Student: The target is a bacterial ferritin-like domain-containing protein: MYALPPGAPSNLADAFDHLASVRVPTVTDLTVMMLVEAAGKQMYDDLADGCADAGVRRLLQDSGRDEMVHAHRMAEVLQLLTRVPYLVPENSDNPYLAGRGKPDLSIPLLDHLIEAEANGQTLYETWAANCPNQEAAMLMRTSGREEMSHSLRLRQIREGMAGEMVTP
The starting minibinder is: QLADVDDPEIKAFNEQQQKMMLDLYEKYKDKFKDYSLEELEDLADAILNSDDDDDDDEDFELHQIYNAIKFYREEKRKNS

Tutor: All structures and outcomes here are computed, not measured, with each effect drawn from comparing predicted interfaces.

Student: Binder L2, in a loop, rests on target V27, L30 and L81; helical L48 touches target V69, and D59 has no stable partner. Is L2K/L48I/D59E likely to hurt the interaction?

Tutor: Yes, the predicted loss is large, so the start remains the reference. The binder shifts and K2 finds no partner, while I48 keeps target V69 and E59 stays free. A charged lysine probably suits that hydrophobic patch poorly.

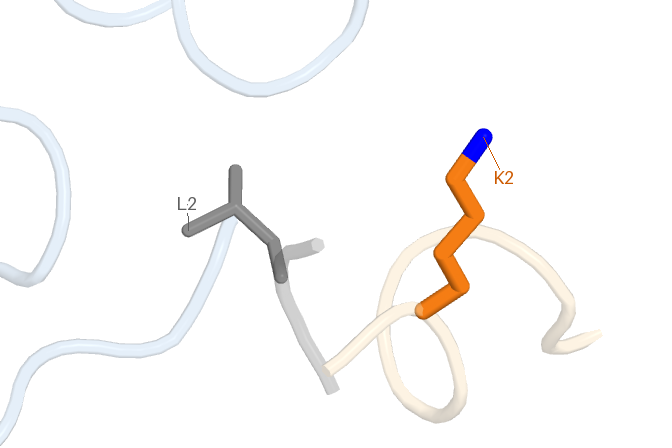
L2K, with the old binder overlaid on the new pose, the old side chain gray and the new orange; target residues, blue in close-ups, are too distant to appear. Dashes in these pictures mark polar contacts in a single prediction; the text counts only contacts that most of the models share.

Student: In the binder's first helix, Q17 touches target Y86 and hydrogen-bonds to Y2 and the L87 backbone. Binder N49 makes no lasting contact. What does Q17W/N49Y do?

Tutor: It loosens the modelled interaction greatly. W17 lies against target Y2 and P85 through L87, Y49 reaches target M138 and L139, and the pose moves. The added bulk may not repay glutamine's lost hydrogen bonds.

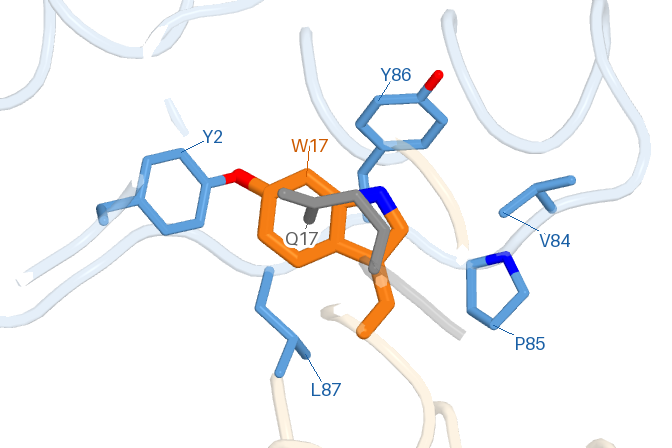
Q17W beside target Y2, P85, Y86 and L87.

Student: On the same helix, F13 nestles among target L4, P5, P6, T31 and Y86, and M20 meets target Y2 and L87. After F13T/M20F, how well does it bind?

Tutor: Probably far less well, by prediction. F20 adds target P89, but T13 keeps only Y86, and the binder shifts. Threonine seems too small to replace the ring.

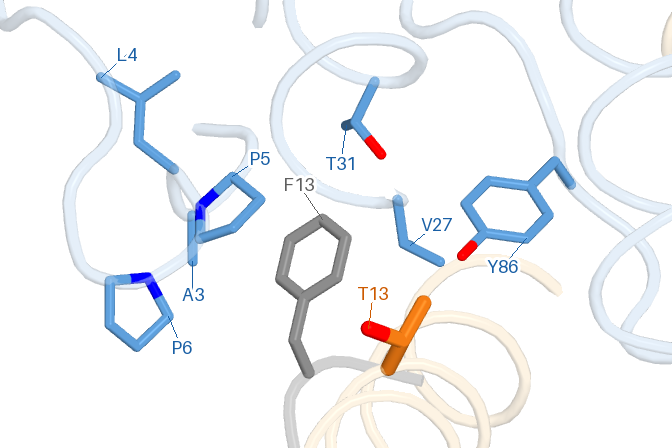
F13T among target L4, P5, P6, T31 and Y86.

Student: Near L2 and its hydrophobic patch, binder D4 touches target T26 and V27 and hydrogen-bonds to the V27 and T28 backbone. Is L2I/D4W an upgrade or a downgrade?

Tutor: A large predicted downgrade. In a shifted pose, I2 moves to target P132, while W4 covers V27, L81 and P132 without those bonds. Aspartate's ability to accept backbone hydrogen bonds may help position this loop.

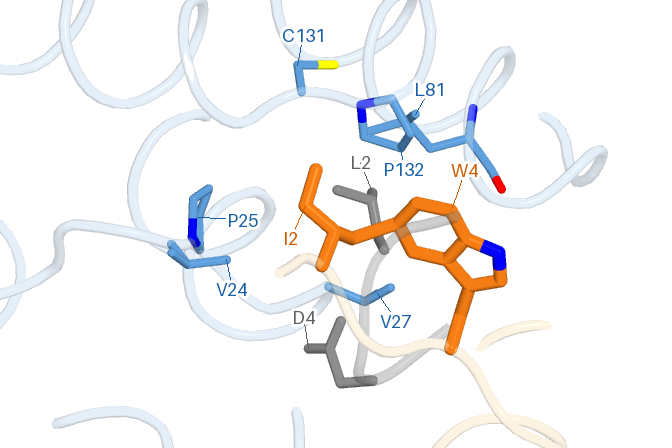
L2I/D4W near target V27, L81 and P132, with the old binder overlaid on the new pose.

Student: Binder F13 sits by the target's prolines, and N49 is free. Is the binder improved by F13M/N49E?

Tutor: It appears not; predicted binding worsens sharply. M13 retains only target P5 and Y86, and E49 grazes target R65. A flexible hydrophobic chain apparently cannot match a broad ring, though E49 may contribute.

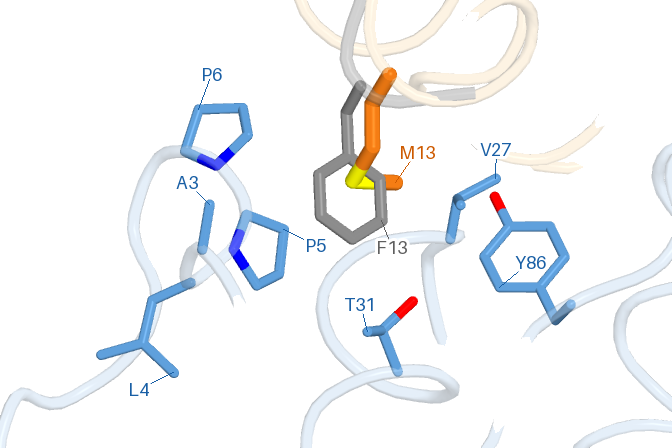
F13M among target L4, P5, P6, T31 and Y86.

Student: First-helix N14 touches target V84 and Y86, hydrogen-bonding to the latter. Binder Q17 bonds to target Y2 and L87, and N49 is unengaged. After N14D/Q17L/N49D, does binding go down?

Tutor: Yes, it is predicted to fall a long way. D14 keeps the Y86 bond and D49 meets target R65. L17 touches target Y2 and Y86, but its side chain cannot hydrogen-bond, a plausible cost.

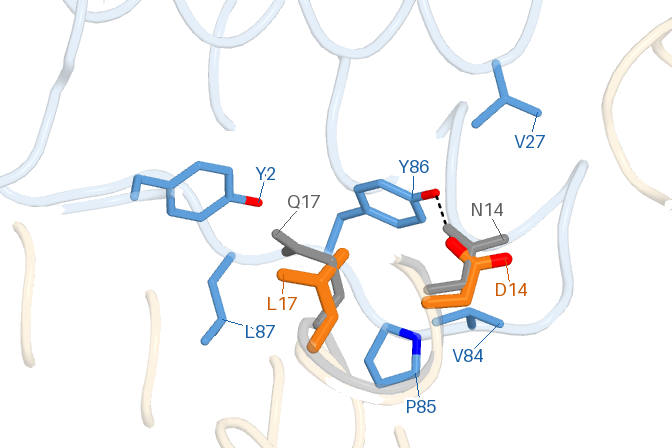
N14D/Q17L beside target Y2, V84, Y86 and L87.

Student: Neither binder D54, in a loop, nor K70, in the third helix, holds a steady contact. Is D54H/K70L likely to hurt?

Tutor: No, the prediction says it should help, and this design becomes the reference. Neither new residue settles on the target, although binder H63 gains a hydrogen bond to target H72. The contacts do not explain which edit helps.

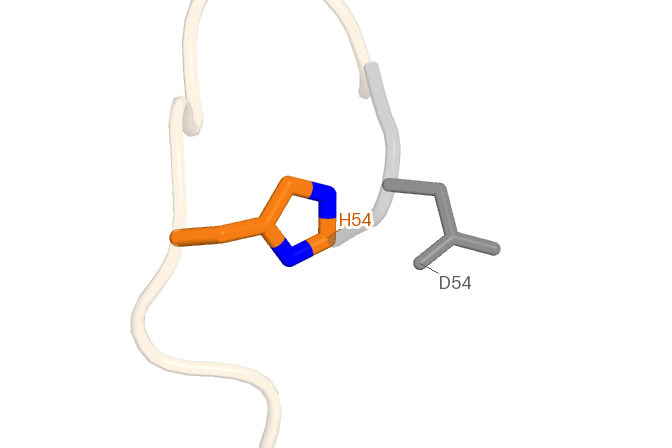
D54H, with the old binder overlaid on the new pose and no target residue near enough to show.

Student: Binder N14 bonds to target Y86 beside V84, L24 grazes target L87, and third-helix Y66 has no stable partner. What does N14L/L24F/Y66Q do?

Tutor: It tightens the modelled interaction, and all three edits join the reference. The pose shifts: L14 lies against target T82, V84 and Y86, F24 rests on L87, and Q66 hydrogen-bonds to H72. Fuller hydrophobic coverage and the polar bond could both help; their shares are unknown.

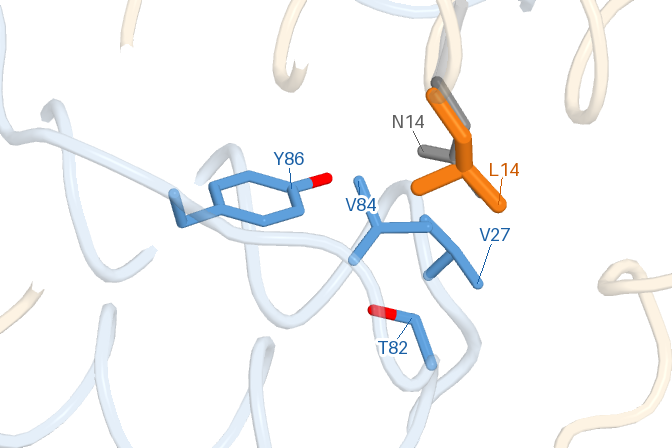
N14L beside target T82, V84 and Y86.

Student: Now binder F13 touches target Y2, P5, P6 and T31, L48 meets target R65 and V69, and Q66 bonds to target H72. After F13K/L48K/Q66L, how well does it bind?

Tutor: Probably much less well, the prediction says. The binder moves, K13 only brushes target A3, and L66 loses H72. K48 forms a salt bridge with target E76, apparently too little to offset the lost packing and hydrogen bond.

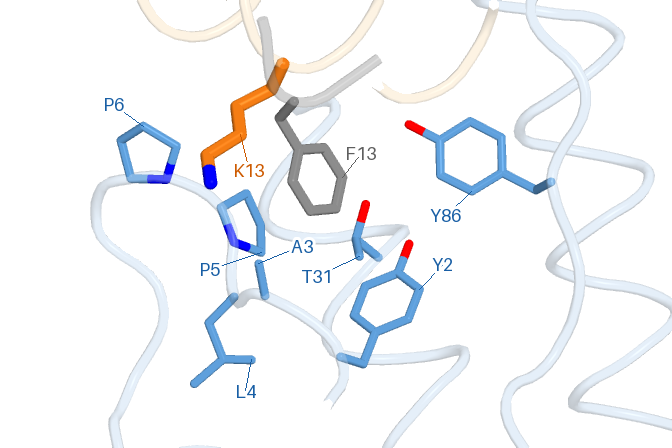
F13K near target Y2, A3, P5, P6 and T31.

Student: First-helix Q18 touches target P85, and third-helix E74 touches target Q79 and P85. Is Q18E/E74W an upgrade or a downgrade?

Tutor: Neither; it is a predicted sideways move, so the reference stays. Both keep their partners, and W74 adds a hydrogen bond to the target's R83 backbone. These positions seem to allow some variety.

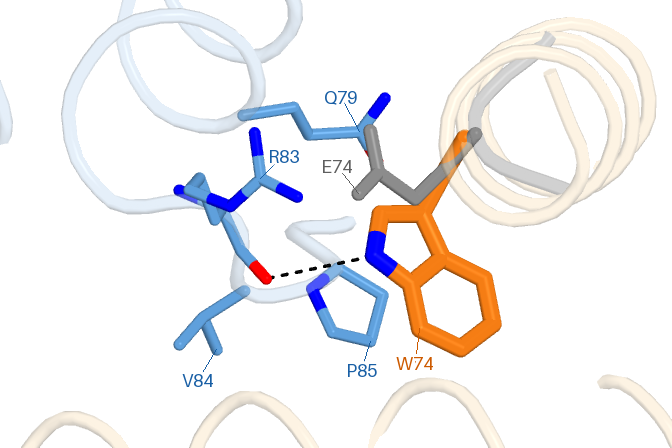
E74W beside target Q79, R83 and P85.

Student: Binder M21 lies on target P85 and L87, and F24 on L87. Does M21I/F24Y improve things?

Tutor: It appears not; predicted binding worsens, though less drastically than in the earlier losses. Both keep their partners, and I21 adds target Y86. The contacts offer no explanation; branching or the added hydroxyl might fit poorly.

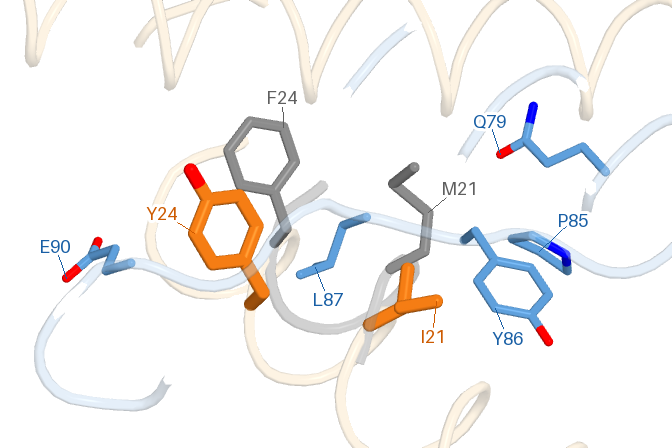
M21I/F24Y near target P85, Y86 and L87.

Student: Binder Q18 touches target P85. Third-helix N67 touches target L87 and hydrogen-bonds to H72 and the V88 backbone. After Q18M/N67H, does binding go down?

Tutor: Yes, steeply in the prediction. M18 keeps P85, but H67 loses both bonds, and binder M20 and F24 leave target L87. Since position 18 accepted glutamate, I suspect the loss of asparagine's compact amide.

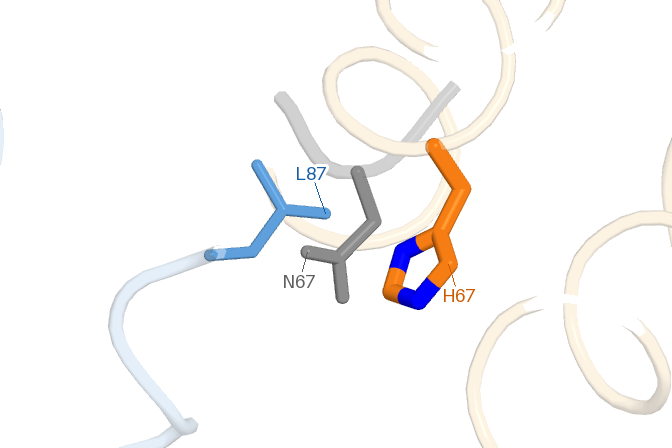
N67H beside target L87, with the old binder overlaid on the new pose.

Student: First-helix E9 touches target P6, and Q18 touches target P85. Is E9Y/Q18S likely to hurt?

Tutor: No, the predicted interaction stays about the same, and the reference is kept. Y9 still meets P6, while S18 merely skims target V84 and P85. Close packing at binder position 18 looks dispensable.

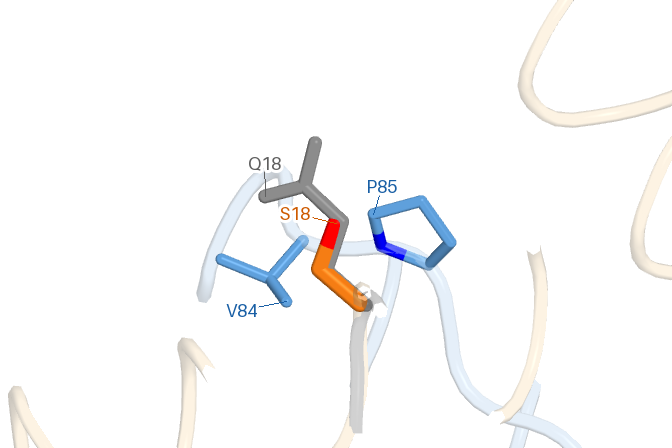
Q18S beside target V84 and P85.

Student: Binder E9 rests on target P6, and third-helix R73 forms a salt bridge with target E76. What does E9M/R73H do?

Tutor: It loosens the modelled interaction severely. M9 keeps P6, but H73 has no partner, and binder M20 and F24 lose target L87. Shorter, mostly neutral histidine probably cannot replace arginine, though M9 may share responsibility.

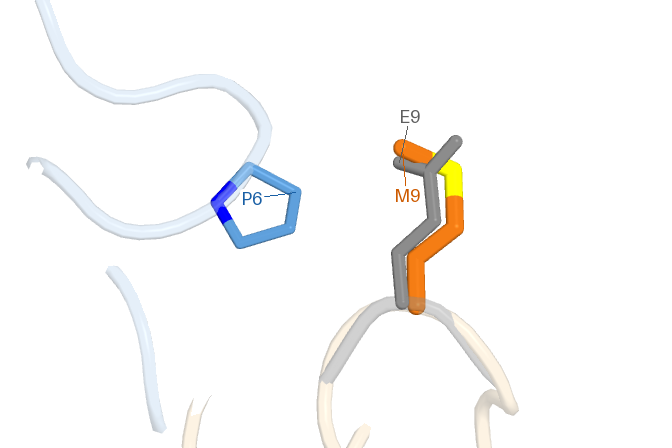
E9M beside target P6.

Student: With binder E9 on target P6 and E74 on target Q79 and P85, how well does it bind after E9I/E74Q?

Tutor: Probably far less well, according to the prediction. I9 keeps P6, Q74 only grazes P85, and binder M20 loses target L87. Tryptophan was tolerated at 74, so lost packing seems likelier than lost charge, but isoleucine's poorer fit to a helix could also matter.

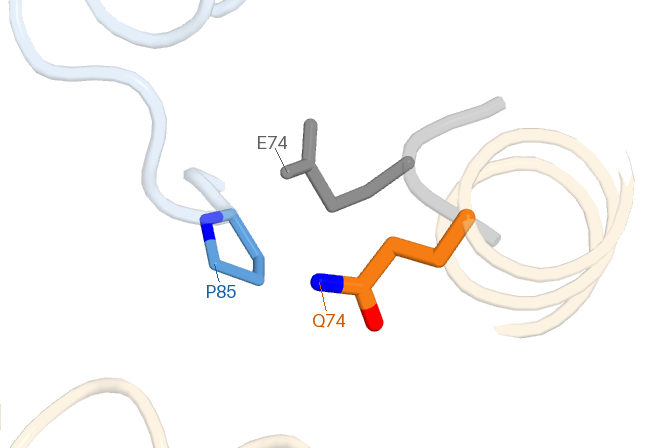
E74Q near target P85, with the old binder overlaid on the new pose.

Student: Binder Q1 brushes target P132, Q17 touches target Y2 and Y86 and bonds to Y2, and loop residue S50 has a backbone hydrogen bond with target R58. Is Q1E/Q17H/S50I an upgrade or a downgrade?

Tutor: A large predicted downgrade. E1 skims target L81 and P132, and H17 keeps its partners, adding a bond to the target's P85 backbone. I50 loses R58, while binder I47 and L48 lose target R65. Disturbing that loop may be the cost, or position 17 may need glutamine's shape as well as its bonding.

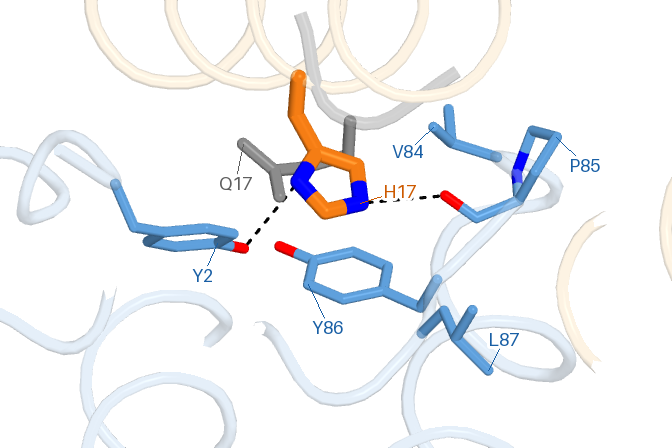
Q17H beside target Y2, P85, Y86 and L87.

Student: Which design is best overall?

Tutor: The one carrying N14L/L24F/D54H/Y66Q/K70L, predicted to bind far better than the start, with a confidently modelled interface: QLADVDDPEIKAFLEQQQKMMLDFYEKYKDKFKDYSLEELEDLADAILNSDDDHDDDEDFELHQIQNAILFYREEKRKNS

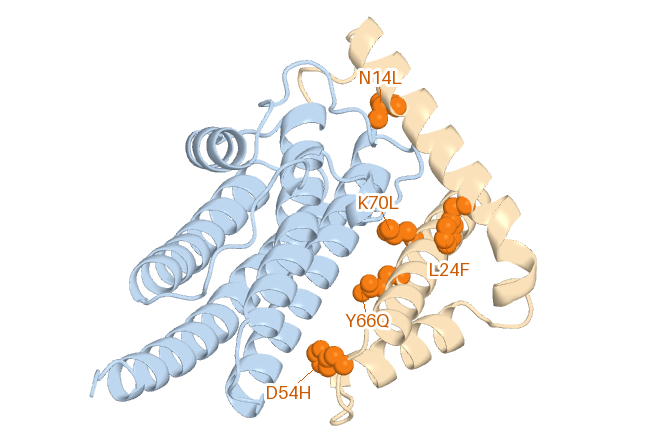
The final complex, with the target pale blue, the binder pale orange and the side chains changed from the start as orange spheres.

Student: What does this target want from a binder?

Tutor: Edits came in groups, so single-position lessons are inferences. The predictions favor hydrophobic packing: binder L2 on target V27, L30 and L81, aromatic F13 by target P5 and P6, and L14, M20, M21 and F24 along the target's V84 to L87 loop.

They also favor well-placed polar groups: binder D4 at the target's V27 and T28 backbone, the amide of Q17 at target Y2, those of Q66 and N67 at target H72, and positive R73 opposite target E76. In the final pose, binder H54 also hydrogen-bonds to target R58 and D62, and L70 lies against target H72, A75, E76 and Q79.

Binder position 18 looks the most forgiving, while 9 and 74 tolerate only some changes. The predictions argue against removing the ring at 13, putting charge at 2, or trading fitted hydrogen bonds for bulk.